# A nanobody against a Microvirga DUF930 protein

The target is a DUF930 domain-containing protein from Microvirga, possibly a single domain of it.

Target sequence: MTTPMVRFTLATSAFLLCLGSAQAANSRLPAGFMKMEPKTRSLQICNYKGSREIAKEKEYSRLDRVVVDAMSSPTFDRNVISGDGGAFRVRGQWHRLQFKCVLADDNLSATSFTYQVGDIIPEDEWERYGLWR

Starting nanobody, numbered sequentially along the chain: QVQLQESGGGLVQAGGSLRLSCAGSGRVSRLGIMAWFRQAPGKEREFVSSITRSGIETVYRDSVKGRFTIARDNAANAVYLQMNSLKPEDTAVYYCAAEDISKDTVPWGQGTQVTVSS

Predicted complex (target, then binder):
Amino acid sequence: MTTPMVRFTLATSAFLLCLGSAQAANSRLPAGFMKMEPKTRSLQICNYKGSREIAKEKEYSRLDRVVVDAMSSPTFDRNVISGDGGAFRVRGQWHRLQFKCVLADDNLSATSFTYQVGDIIPEDEWERYGLWR
Amino acid sequence: QVQLQESGGGLVQAGGSLRLSCAGSGRVSRLGIMAWFRQAPGKEREFVSSITRSGIETVYRDSVKGRFTIARDNAANAVYLQMNSLKPEDTAVYYCAAEDISKDTVPWGQGTQVTVSS
Repeated sequence: MTTPMVRFTLATSAFLLCLGSAQAANSRLPAGFMKMEPKTRSLQICNYKGSREIAKEKEYSRLDRVVVDAMSSPTFDRNVISGDGGAFRVRGQWHRLQFKCVLADDNLSATSFTYQVGDIIPEDEWERYGLWR
Repeated sequence: QVQLQESGGGLVQAGGSLRLSCAGSGRVSRLGIMAWFRQAPGKEREFVSSITRSGIETVYRDSVKGRFTIARDNAANAVYLQMNSLKPEDTAVYYCAAEDISKDTVPWGQGTQVTVSS
């Protein structure tokens, strides 16, 4: 009668699987963007992936938006999108963002987003870059 | 949810021009990427052009490059499509779509008819 003890171990594993599902939902595009042109879609994929990765830092956990092309055009090289003209918003302030975003082979999600945080963007520049209060 | 309304469609002869507009309702702009699509009778809806909120990134379908120009005005919550050198194959219902930044959705307009006669 050793079977019951094995079942308790499996229940613990199921709990860990529930914790893992949130990351897939966080990297998904809004449903309507699946119909967008691939380059256009890639920008949104990177915006969402960047939001998730930057928010992992405690000081940026209240981040509410990434815009990877806010101040300049990114470089598009196959499945890699990178640039130094991005921005992200946290606690009512916008930061400059340097980033590198790597798309999955199907171009429907990102596999990585690495970044460096830059200076706060002065509020009198926000409108020029399409940034909001 | 933002409501989008297209205007500016109509009947024009080949070689002519039209300017389409699409405006989002509401005082506070929450529109991210905006795009134009079109659908001819019996065909699937196809991408025409898109523009990011900064206006820095624009994309065009190959068949319209050099003839169509997308632009946006964030203060007006609006996107525009200037269509020059129109051809009969440009005949379609044109739809506006936009990212609603706050809702994680992509609302669509109801469409405006463009007809290009020979």

Every structure and binding outcome here is a model's informed guess, computed rather than measured.

## CDR2 and its neighbouring loops

The first design is S54G+T105V. Binder S54 hydrogen-bonds to the side chain and backbone of target D69 and rests against A70, while binder T105 only grazes target P30. Does the pair raise, lower or preserve binding?

Prediction: It lowers it sharply. The model cannot place the binder reliably, so the start remains the running best. Losing the serine hydroxyl is a plausible cause, though neither swap is tested alone.

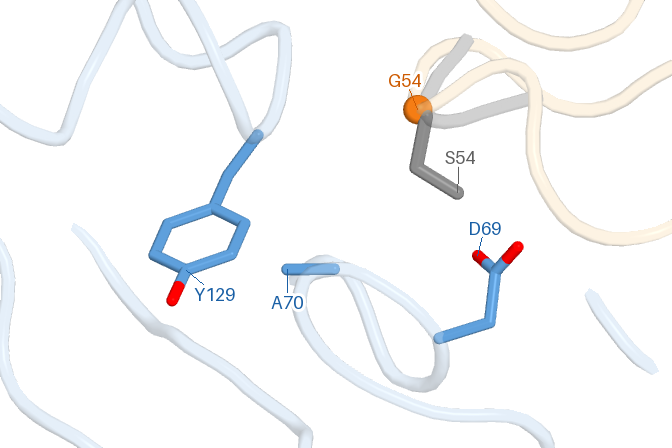
S54G overlaid on the earlier pose near target D69, A70 and Y129, with the old side chain gray, the new one orange and target residues blue. These views use one predicted model apiece and draw its polar contacts as dashes; the text follows the consensus of the predictions, so the two can differ.

Next comes I33Y+I56N. Binder I33 sits against target T40 and Q44, and binder I56 lies along target M71, S72 and S73. How would you rate this change?

Prediction: Very harmful, most likely. Y33 meets target M36 and T40, and N56 hydrogen-bonds to the backbone of target D69 and A70. But the pose shifts, separating binder A35 from target M36 and binder E99 from target F33. The bulky ring or the polar amide may be unseating the binder.

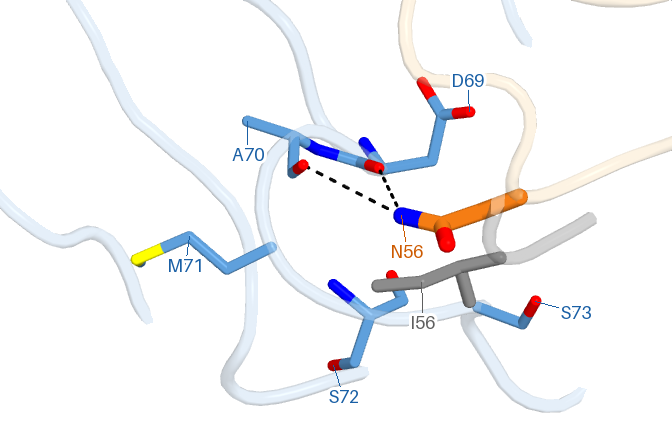
I56N beside target D69, A70, M71, S72 and S73.

## CDR3 and CDR1

Binder E99 touches target F33, hydrogen-bonds to Q44 and forms a salt bridge with R65. Binder V106 rests on target G32 and F33. Would E99Y+V106T disrupt binding?

Prediction: Yes, severely, and no dependable pose emerges. One swap trades a charge for a large ring and the other puts a hydroxyl into a nonpolar contact, so either could be responsible.

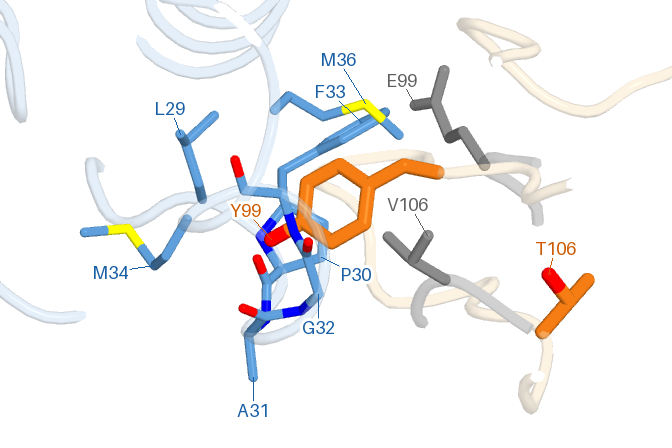
E99Y+V106T overlaid on the earlier pose near target G32, F33 and M36.

Binder R30 has no steady partner, and binder D104 hydrogen-bonds to target Y48. After R30I+D104Y, does binding go down?

Prediction: No, it goes up, and this design becomes the running best. I30 settles against target W132, and Y104 against target Y48. Both aromatic partners offer broad surfaces for burying hydrophobic side chains, which probably explains the gain, although the swaps share the credit.

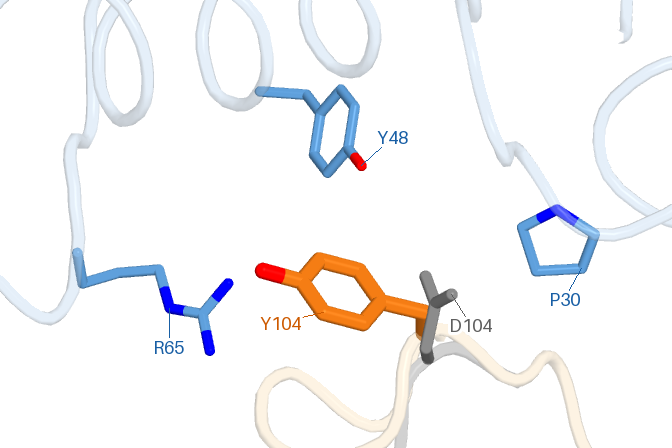
D104Y with target P30, Y48 and R65.

In the running best, binder E99 leans on target F33 and binder Y104 on target Y48. Does E99Q+Y104L favour binding or disfavour it?

Prediction: It strongly disfavours it, leaving the binder's position uncertain. Glutamine keeps glutamate's shape without its charge, and leucine stays hydrophobic without a ring. At least one of those lost features seems to matter.

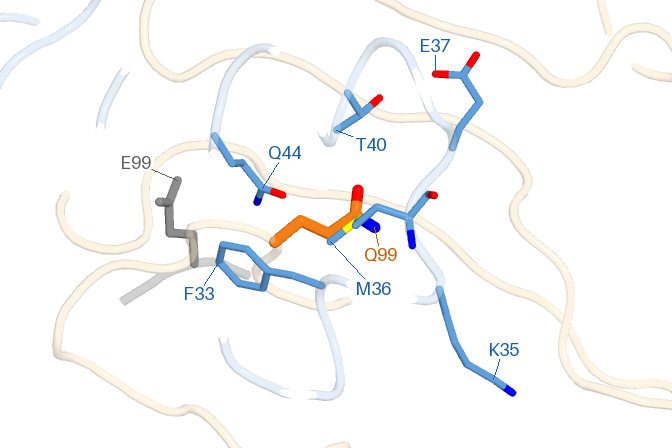
E99Q overlaid on the earlier pose near target F33, M36, T40 and Q44.

Binder I101 contacts target R65 and W132, while binder Y104 lies against target Y48. Would I101P+Y104D bind any differently from the running best?

Prediction: Yes, far more weakly. P101 keeps only R65, and the restored aspartate finds no lasting partner. Other contacts rearrange, with binder V106 leaving target F33 and binder R53 leaving target G130. Removing the ring may be costly, and proline may also constrain the loop awkwardly.

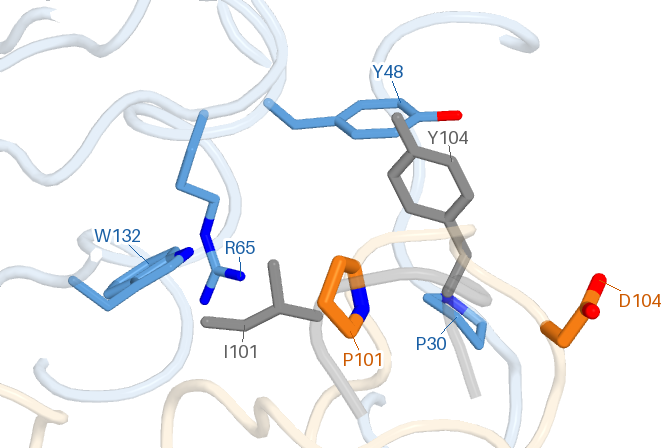
I101P+Y104D with target P30, Y48, R65 and W132.

## CDR2 at target D69 and W132

Binder R53 hydrogen-bonds to the backbone of target G130 and lies against W132. Does R53V raise, lower or preserve binding?

Prediction: It lowers it greatly. Valine still touches W132, but the pose moves, pulling binder I30 off that tryptophan and binder E57 off target F76. Arginine's reach and its bond to G130 appear to hold the loop in place, as a short hydrocarbon cannot.

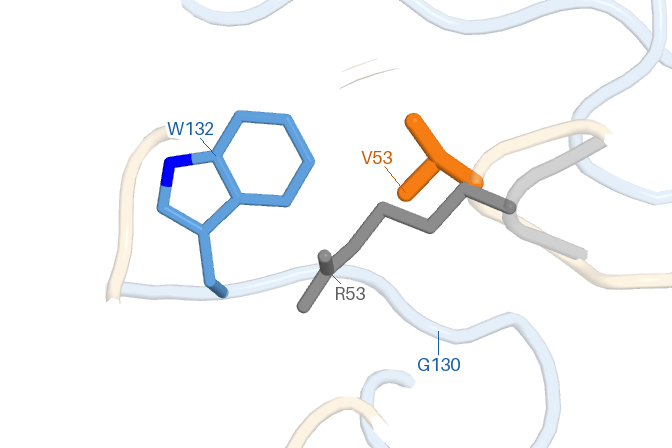
R53V beside target G130 and W132.

Now take S54T+Y104N, which alters the binder serine bonded to target D69 and the binder tyrosine resting on target Y48. What rating does it deserve?

Prediction: Very harmful, most likely, with no trustworthy placement. Threonine keeps a hydroxyl, but its extra methyl may crowd the site, while asparagine gives up the aromatic surface. The two effects cannot be separated.

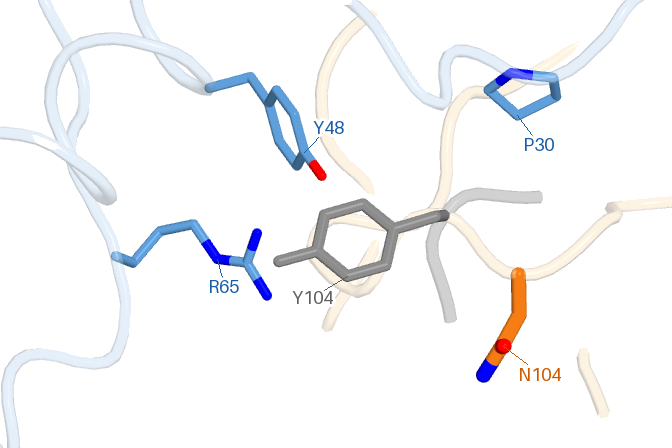
Y104N overlaid on the earlier pose near target P30, Y48 and R65.

Binder S54 touches target A70 and bonds to the acidic D69. Would S54R alone disrupt binding?

Prediction: Yes, badly, and the model settles on no clear pose. Arginine could in principle pair with aspartate, but this position seems to need a small donor that fits close to D69's side chain and backbone.

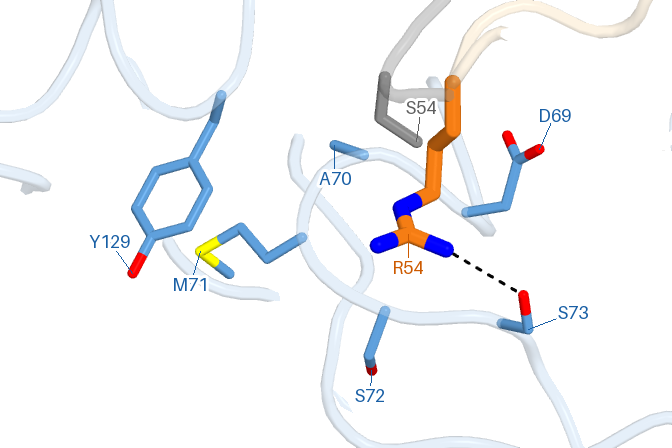
S54R near target D69, A70, M71 and Y129.

Consider R53F+S54D, replacing the binder's hydrogen-bonding partners for target G130 and D69 together. Does binding fall?

Prediction: Yes, steeply, and the placement is unreliable. Phenylalanine might suit target W132 but cannot donate a hydrogen bond to G130, and aspartate probably meets repulsion from D69.

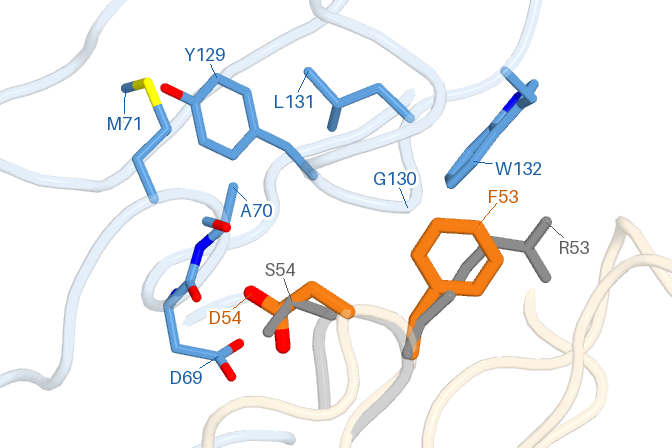
R53F+S54D overlaid on the earlier pose near target D69, A70, G130 and W132.

## Contacts across the three loops

In the running best, binder E99 still touches target F33. Is E99N favourable or unfavourable for binding?

Prediction: Strongly unfavourable. N99 hydrogen-bonds to target Q44, yet binder I30, R53 and V106 lose touch with target W132, G130 and F33, respectively. Glutamate's length or charge may support the wider arrangement, which would also fit the designs containing tyrosine and glutamine here.

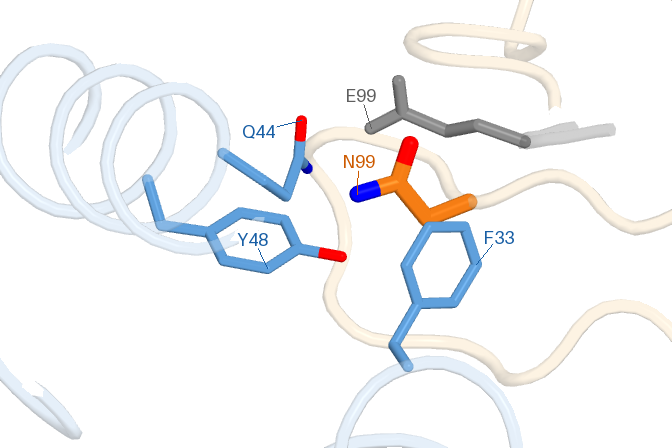
E99N with target F33, Q44 and Y48.

Binder I56 runs along target M71, S72 and S73. Would I56L bind any differently from the running best?

Prediction: Yes, more strongly, making it the new running best. Leucine keeps M71 and S72 and lets go of S73, so the contacts alone do not explain the gain. Moving the branch point may let an equally hydrophobic side chain sit more comfortably.

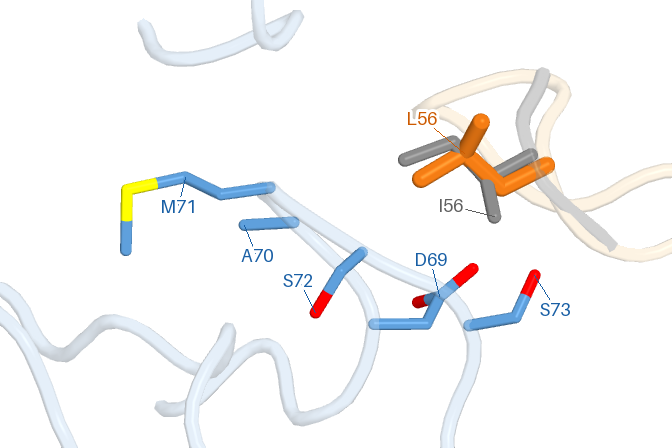
I56L beside target M71, S72 and S73.

Binder I30 rests on target W132. Binder I101 touches W132 and R65, and its backbone hydrogen-bonds to that arginine. Does I30L+I101T raise, lower or preserve binding?

Prediction: It lowers it, so the running best stands. L30 now touches target R65 and T101 hydrogen-bonds to it, but neither reaches W132. Leaving the tryptophan without either partner may be the cost.

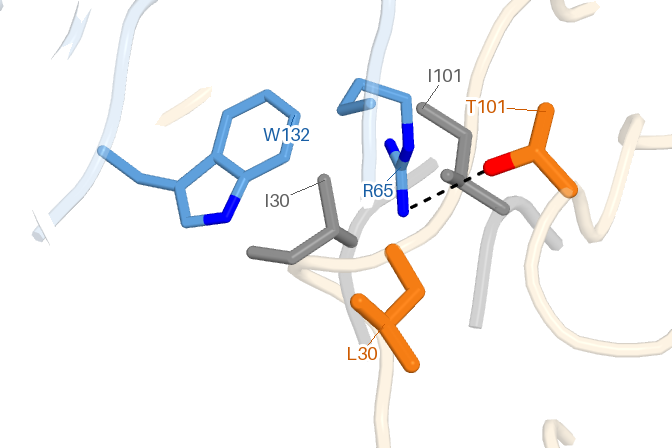
I30L+I101T with target R65 and W132.

Binder T52 hydrogen-bonds to target D69, and binder V59 sits against target E37 and K39. How would you rate T52G+V59K?

Prediction: Very harmful, most likely, with no convincing pose. Glycine removes a hydroxyl from beside D69, and lysine, though attractive to E37, may be repelled by K39. Either swap could account for the loss.

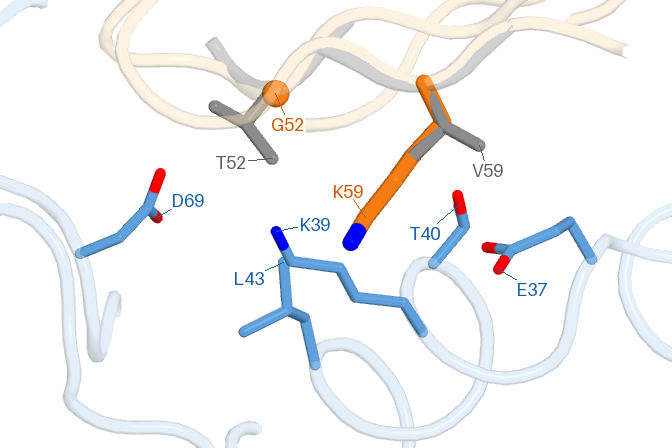
T52G+V59K overlaid on the earlier pose near target E37, K39 and D69.

Binder I101 contacts target R65 and W132, while binder T105 just brushes target P30. Would I101G+T105N disrupt binding?

Prediction: No, it enhances binding and becomes the running best. G101 hardly meets target R65, and N105 still only brushes target P30. Elsewhere, the backbone of binder I30 hydrogen-bonds to target R65. Target K35 gains a salt bridge with binder E44 and a bond to the backbone of binder R45, while binder V59 leaves target K39. Glycine's flexibility may let the nanobody settle differently, but neither swap is isolated.

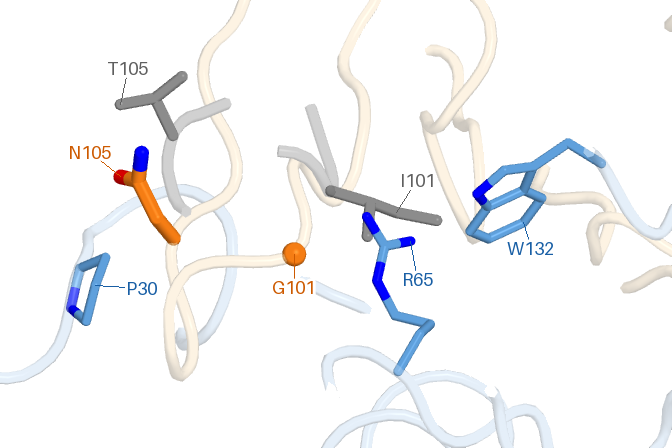
I101G+T105N with target P30, R65 and W132.

## The whole interface

The best design overall carries R30I+I56L+I101G+D104Y+T105N. It has a confidently modelled interface and is predicted to bind far better than the start.

Final sequence: QVQLQESGGGLVQAGGSLRLSCAGSGRVSILGIMAWFRQAPGKEREFVSSITRSGLETVYRDSVKGRFTIARDNAANAVYLQMNSLKPEDTAVYYCAAEDGSKYNVPWGQGTQVTVSS

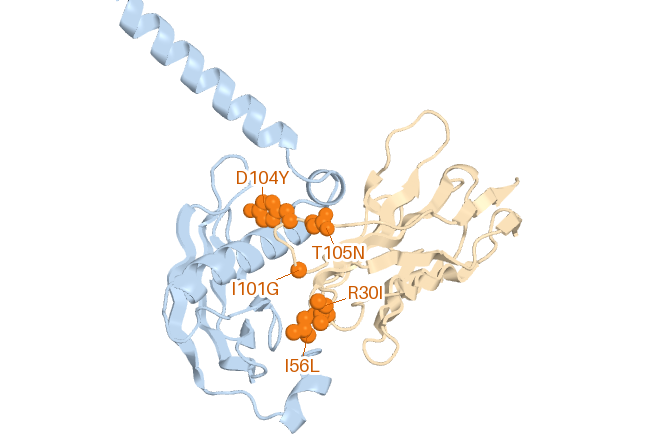
The final complex, with the target pale blue, the binder pale orange and the side chains that differ from the start shown as orange spheres.

The predictions favour keeping CDR2's polar core: small hydroxyls at binder T52 and S54 for target D69, and the long R53 for target G130 and W132. Binder E57, never varied, forms a salt bridge with target K39. Glutamate is also preferred at binder 99, finally against target Q44.

Around that core, the favoured side chains are largely hydrophobic. Binder I30 covers target W132, L56 rests on target S72, and V106 meets target G32 and F33. The ring of binder Y104 contacts target L29, P30, F33, I45 and Y48. Binder 101 needs no side chain, at least alongside N105, and the framework contributes through F37, E44, R45, F47 and W108 around target A31 to E37.

The clearest swaps to avoid are R53V, S54R and E99N, each predicted to be very damaging alone. Paired swaps also caution against removing the ring at binder 104 or the hydroxyl at 52. A new hydrogen bond is no guarantee of better predicted binding when the surrounding contacts are lost.